# Mutating a nanobody against a Duganella peptidase-domain protein

The target is a peptidase S24/S26A/S26B/S26C domain-containing protein from Duganella, possibly shown as a single domain.

Target sequence: MNKRANIPWARIEARLVELDKDQAWLRTTLEVEPNVITNWKSRGAPASKAVSIALALGLSTDQLLGSPVDLSDVPGAMRVVVAEPGDPNFYQIKKVKLQLRAGVTGFQTVPDIYDGDTISLRKNWVDRKGIHPSTLLALTVAGDSMEPNLYEGDVVVIDTADKVMKDGAVYAFNYDGESVIKRLVKERGDWWLFSDNPDQARHRPKGCRSGDCGIIGRVVKRETDHI

Starting nanobody: QVQLQESGGGLVQPGGSLRLSCAASGFTFSNFPMSWVRQAPGEGREWVSSINGIGSGAYYADSVKGRFTIARDNVKNTLYLLMDSLKSDDTAVYYCARGFPYFGGFYSWGQGTQVTVSS

Predicted starting complex, target first:
Amino acid sequence: MNKRANIPWARIEARLVELDKDQAWLRTTLEVEPNVITNWKSRGAPASKAVSIALALGLSTDQLLGSPVDLSDVPGAMRVVVAEPGDPNFYQIKKVKLQLRAGVTGFQTVPDIYDGDTISLRKNWVDRKGIHPSTLLALTVAGDSMEPNLYEGDVVVIDTADKVMKDGAVYAFNYDGESVIKRLVKERGDWWLFSDNPDQARHRPKGCRSGDCGIIGRVVKRETDHI
Amino acid sequence: QVQLQESGGGLVQPGGSLRLSCAASGFTFSNFPMSWVRQAPGEGREWVSSINGIGSGAYYADSVKGRFTIARDNVKNTLYLLMDSLKSDDTAVYYCARGFPYFGGFYSWGQGTQVTVSS
Repeated sequence: MNKRANIPWARIEARLVELDKDQAWLRTTLEVEPNVITNWKSRGAPASKAVSIALALGLSTDQLLGSPVDLSDVPGAMRVVVAEPGDPNFYQIKKVKLQLRAGVTGFQTVPDIYDGDTISLRKNWVDRKGIHPSTLLALTVAGDSMEPNLYEGDVVVIDTADKVMKDGAVYAFNYDGESVIKRLVKERGDWWLFSDNPDQARHRPKGCRSGDCGIIGRVVKRETDHI
Repeated sequence: QVQLQESGGGLVQPGGSLRLSCAASGFTFSNFPMSWVRQAPGEGREWVSSINGIGSGAYYADSVKGRFTIARDNVKNTLYLLMDSLKSDDTAVYYCARGFPYFGGFYSWGQGTQVTVSS
């Protein structure tokens, strides 16, 4: 028996506030009777209406249903929430932490509760790069292995659709269950994870083999407070 | 394929100076730190100096600090080592290598250039 919970009214209402719209606008846009909205306020909207509600609100069905960032959901794929139109020139990219398992190519995301909700990327920059915003996520840098190029607390944007191995490019990796950001280096026919930090004794290069090294995605942008 | 070609070595008197060059190709030069490594006869490889990709940070072994200067030109894809106040102990083959030093020897490096310091 496959059953979905109703869409919580609070989620619909929060989006209406973002759009500077009210329930009368929603009722008119969806062409429903007033008692339908009243029922949704008390019991949530039915999942069968998810597509029409998502279209009216400028959301994906995953955003409306609360899929990948909801702890009760088991995400098989990662998703960037595309924030809509308070600023029509920007995508809003969620900051997340990764939950990884050794030898498993998939991962889960949880919200990064310490660094705020999102970062903004200009739509035309994303589009010119040929990047789909739904494949982007933002991660906070931990540790000092990529100094002086990335400092702890910096935010990187990862394109999870770009897993092509390129010598000298920076990626997020699942390395034996650990989330690491490293430079991918081809040396003598083998792939290696290198730290940018000159202290290589503390940050030793690691071989990148399919059994213990999985590419999560390519780092395409950073934001830093360090000057 | 990574290619590194060193030049500028030679015979020099103690106290003299030399400038080594390394022409790099086959990779995005500015993405990588670069190093000089030397090997004296009958000895292992010794790290000399490194520079980060944009050239803002330079690092030196204690034995050469204050005498050697590492630099890079990311337009010409060329790494340099300016060696002053040369000593007989500096006699070695000098190699240009891609990356920072680590044990295990996974440098892409060139053929080397001989530096000989003798009176």

The site includes target strand residues G168, R183, V185, K186, E187, W192 and F194, along with loop residues such as P148, N149, D167, R188, P198 and Q200. All structures and binding outcomes here are computed, not measured.

Each round mutates the template, the best design so far. Mutations are always in the nanobody, whose binding loops are CDR1, CDR2 and CDR3.

## Round 1: Y107R

Y107 in CDR3 only brushes target E187 and R188. What does an arginine do here?

It is predicted to destabilize the complex greatly, and the template stays. The variant cannot be placed reliably, so its contacts are unknown. Repulsion from target R188 may outweigh any attraction to E187.

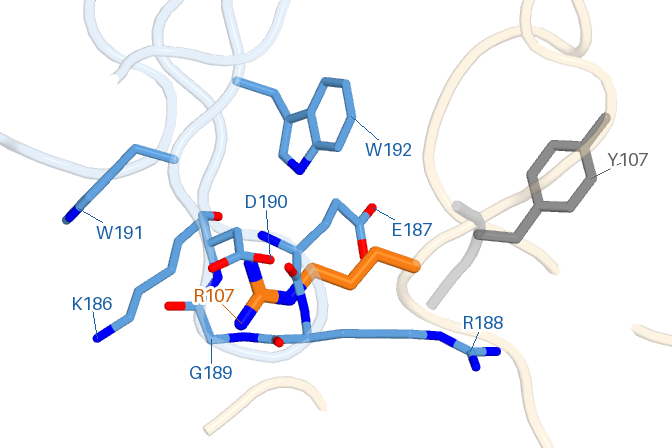
Y107R is overlaid on the template's pose, with the old side chain gray, the new one orange, and target residues including E187 and R188 blue. Here and below, any dashes link polar atoms that lie close in one sampled model; the text follows the consensus of the predictions, so the two can differ.

## Round 2: F106D + Y107Q + S108R

In CDR3, F106 rests on target W192, Y107 grazes target E187 and R188, and S108 hydrogen-bonds to E187 through backbone and side chain. How does a more polar stretch fare?

The result is a large predicted loss, with no dependable binding geometry. Losing aromatic packing or the serine hydroxyl could contribute, but the effects cannot be separated.

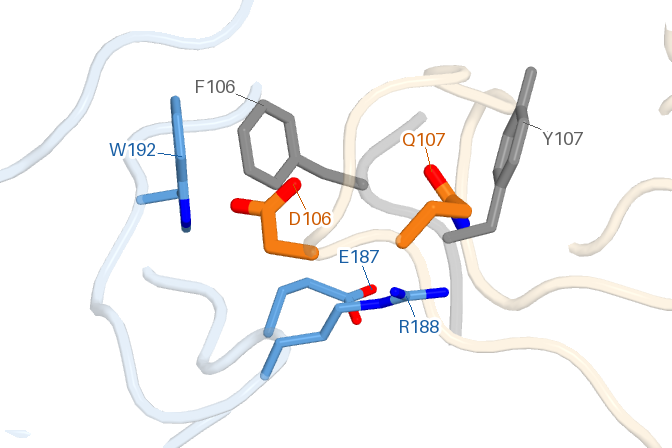
Y107Q and F106D are overlaid on the template's pose beside target E187, R188 and W192.

## Round 3: F100W

F100 in CDR3 lies against target N197, P198 and Q200. What happens with a larger ring?

The predicted effect is negative, so F100 stays. The new arrangement is uncertain, but tryptophan may be too bulky to sit against this loop.

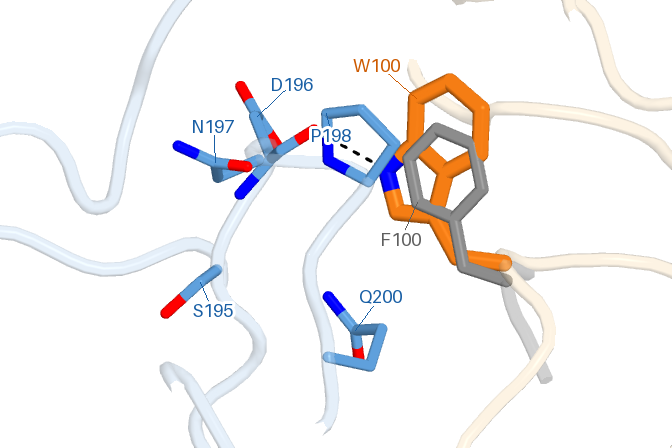
F100W is shown with target N197, P198 and Q200.

## Round 4: F32L

F32 in CDR1 covers target D167, G168 and V185. How does leucine compare?

It is computed to be highly unfavorable, and no trustworthy pose emerges. Both side chains are hydrophobic, so shape probably matters: a flat ring can lie closely against the backbone at a glycine.

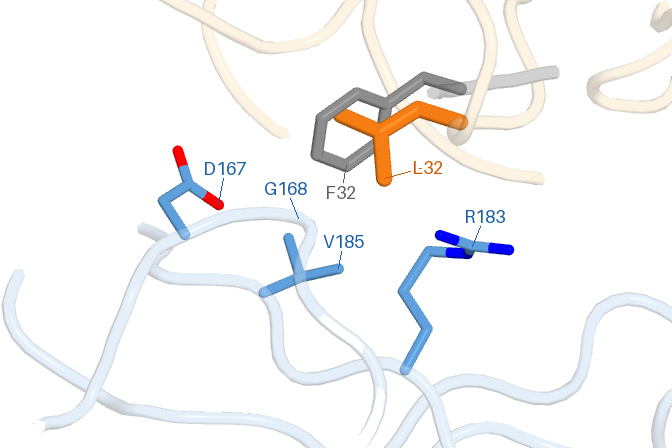
F32L is shown with target D167, G168, R183 and V185.

## Round 5: N31E + F32K + R98Y + F100Y

In CDR1, N31 skims target G168 and R183, while F32 covers target D167, G168 and V185. In CDR3, R98 forms salt bridges with target D167 and E187 and hydrogen-bonds to the K186 backbone, and F100 meets the target's P198 loop. What follows when all four change?

The modelled interface deteriorates sharply, leaving the nanobody's position unresolved. Tyrosine cannot replace arginine's salt bridges, which is one plausible cause among several.

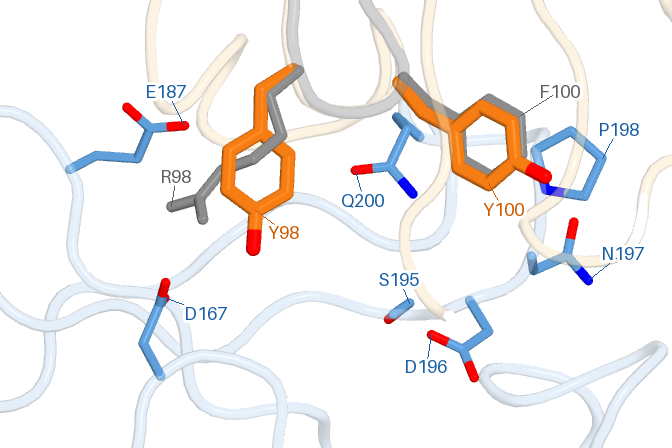
F100Y and R98Y are overlaid on the template's pose near target D167, E187 and P198.

## Round 6: N52M

N52 in CDR2 makes marginal contact with target P148. What does a longer, nonpolar side chain bring?

It brings a predicted loss, and N52 stays. Methionine could in principle pack against proline, but without a reliable structure the result is unexplained.

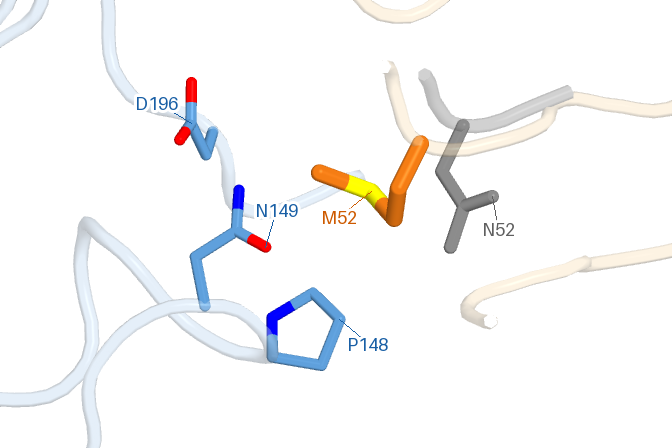
N52M is shown with target P148, N149 and D196.

## Round 7: F106K

F106 in CDR3 leans on target W192. What happens when lysine takes its place?

The mutation is predicted to destabilize the complex strongly, so the starting design remains the template. No new contacts can be assigned. This aromatic patch probably suits a nonpolar ring better than a charge that is costly to shield from water.

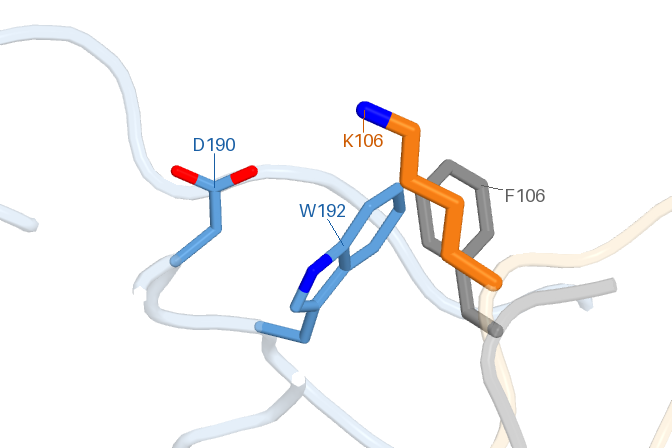
F106K is shown with target D190 and W192.

## Round 8: G53N

G53 in CDR2 has no consistent contact with the target. What comes of adding an amide side chain?

The modelled interface improves, and G53N joins the template. N53 hydrogen-bonds to target N149, suggesting that it helps by reaching a polar partner that glycine cannot.

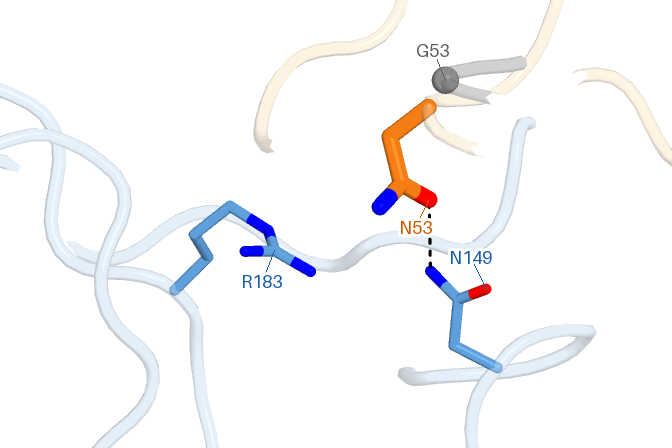
G53N is shown with target N149 and R183.

## Round 9: F32D + F100N + Y102L + F106Y

In this template, F32 covers target D167, G168 and V185, and F100 meets target N197, P198 and Q200. Further along CDR3, Y102 lies against target Q200 and R204, while F106 now only grazes target E187 and R188. What does replacing these four aromatics do?

The predicted effect is strongly negative, and the template is unchanged. The binding mode is uncertain, but removing three rings and placing an acid near target D167 could both be costly.

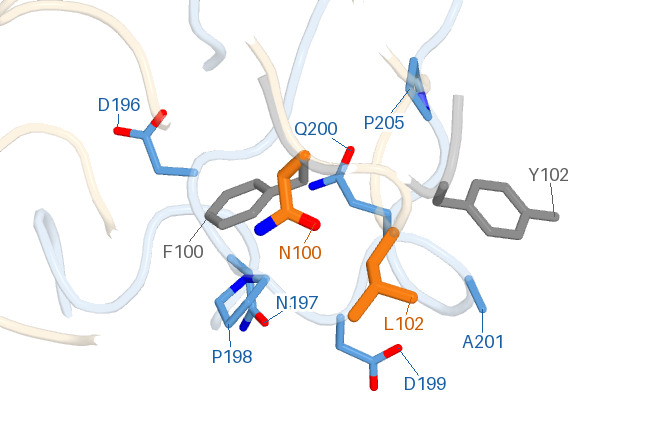
Y102L and F100N are overlaid on the template's pose near target N197, P198 and Q200.

## Round 10: N31V + Y102R + F103Y + F106A

N31 now sits against target G168, hydrogen-bonds to its backbone, and uses its own backbone to bond to target R183. In CDR3, Y102 contacts target Q200 and R204, F103 has no regular partner, and F106 brushes target E187 and R188. How does this combination fare?

It is computed to be very unfavorable and is dropped. With no credible placement, the cause is open, though losing the F106 ring would fit round 7.

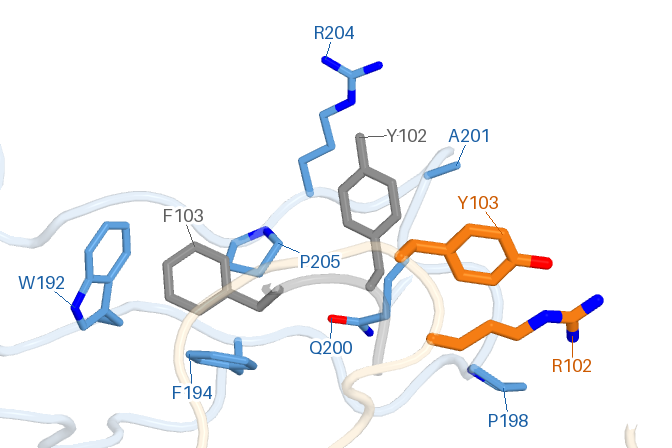
F103Y and Y102R are overlaid on the template's pose near target F194, Q200 and R204.

## Round 11: G57Q + G99L + Y102Q + Y107G

Neither G57 in CDR2 nor G99 in CDR3 keeps contact with the target. Y102 rests on target Q200 and R204, and Y107 skims target E187 and R188. What happens when two glycines grow and two tyrosines shrink?

The set is predicted to stabilize the complex, and all four mutations carry forward. L99 nestles against target V185, E187 and F194, and Q57 meets target P148. Q102 only brushes target P198, as G107 does target E187. Nanobody P33 and F100 also gain packing with target F194, and nanobody N52 with target P148.

Leucine filling a hydrophobic gap is a plausible explanation, although no variant isolates it. Y107 proves dispensable here, suggesting that round 1 reflects the added arginine more than the missing ring.

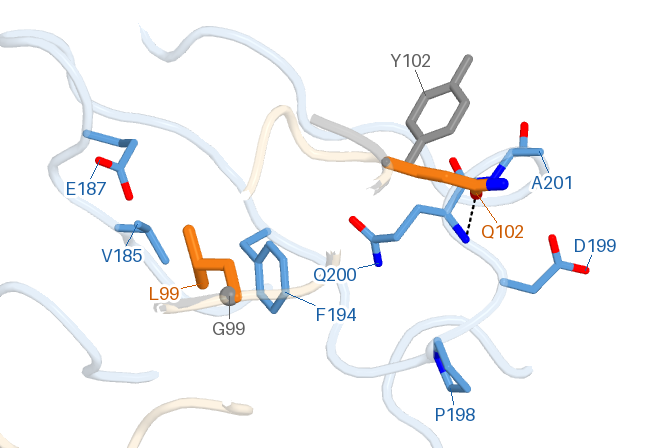
Y102Q and G99L are shown with target V185, E187, F194 and P198.

## Round 12: N31V + I54D + F103R

N31 retains its packing against target G168 and its hydrogen bonds to G168 and R183. I54 in CDR2 lightly touches target N149, and F103 now lies against target Q200. What is the effect of changing all three?

There is a predicted gain, and this variant becomes the template. V31 keeps the packing and the backbone bond to target R183, but loses the bond to G168. D54 and R103 have no lasting target partners. Nanobody S108 gains a backbone hydrogen bond to target E187, while nanobody N53 loses its bond to target N149. These contacts do not readily explain the gain.

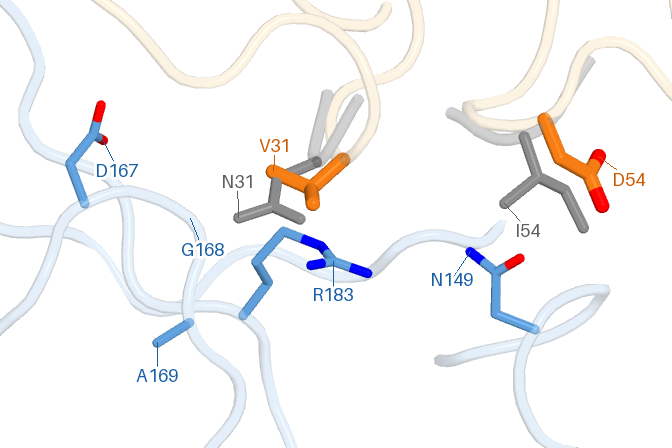
N31V and I54D are shown with target N149, G168 and R183.

## Round 13: F27Y + F32G + F106Y + S108I

In CDR1, F27 grazes target D167, and F32 covers target D167, G168, R183 and V185. F106 now sits among target E187, W192, F194 and P205, and S108 hydrogen-bonds to E187. How does the complex respond to these replacements?

The modelled interface deteriorates severely, and the template stays. The new contacts cannot be determined. Removing the F32 ring is a likely contributor given round 4, but the other mutations may also matter.

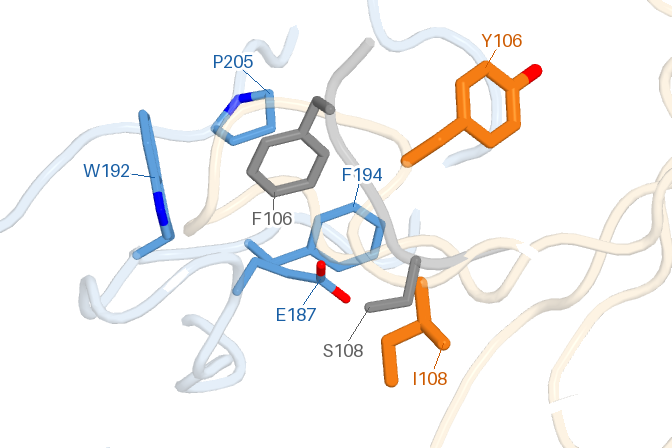
F106Y and S108I are overlaid on the template's pose beside target E187, W192, F194 and P205.

## Round 14: V31I + Q57R + Q102R + R103F

V31 touches target G168 and bonds through its backbone to target R183, and Q57 rests on target P148. Q102 now lies against target Q200 and P205 and hydrogen-bonds to Q200, while R103 has no persistent contact. What do these substitutions yield?

They yield a large predicted loss and are not kept. R57 stays on target P148 and adds a hydrogen bond to target Y151. However, I31 retains only its packing against target G168, R102 only its packing against target Q200, and F103 finds no steady partner. Nanobody F32 also loses target V185. The larger side chains may disturb the fit of CDR1 and CDR3 by more than the new bond repays.

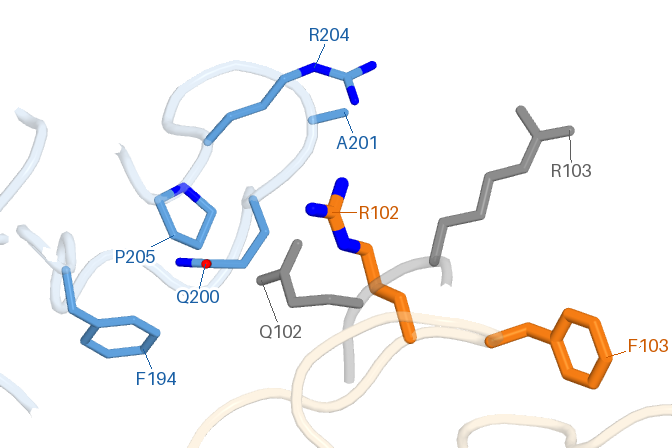
Q102R and R103F are shown with target F194, Q200, R204 and P205.

## The resulting design

The best design comes from round 12 and carries N31V + G53N + I54D + G57Q + G99L + Y102Q + F103R + Y107G, a large predicted gain over the start.

Final nanobody: QVQLQESGGGLVQPGGSLRLSCAASGFTFSVFPMSWVRQAPGEGREWVSSINNDGSQAYYADSVKGRFTIARDNVKNTLYLLMDSLKSDDTAVYYCARLFPQRGGFGSWGQGTQVTVSS

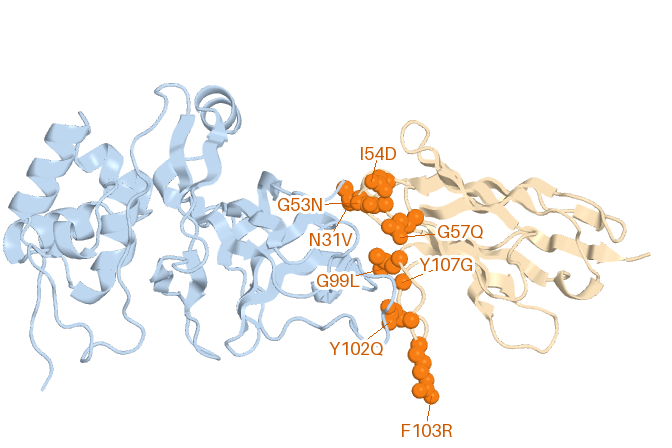
The final complex shows the target in pale blue and the nanobody in pale orange, with side chains that differ from the start as orange spheres.

## What this target wants

The predictions favor a nonpolar core, with nanobody F32 over target G168 and V185, F100 against the target's P198 loop, and F106 on target W192. Single mutations support phenylalanine at all three. Nanobody L99 extends this core across target V185 and F194, though its evidence comes from a combination.

Around the core, the favored designs pair nanobody R98 with target D167 and E187, and offer neutral hydrogen-bonding groups: S108 for target E187 and Q102 for target Q200. In CDR2, they favor amides at positions 52, 53 and 57, near target P148 and N149.

The predictions argue against leucine at nanobody position 32, tryptophan at 100, methionine at 52, and positive charge at 106 or 107. Arginine at 102 is also suspect, but appears only alongside other mutations.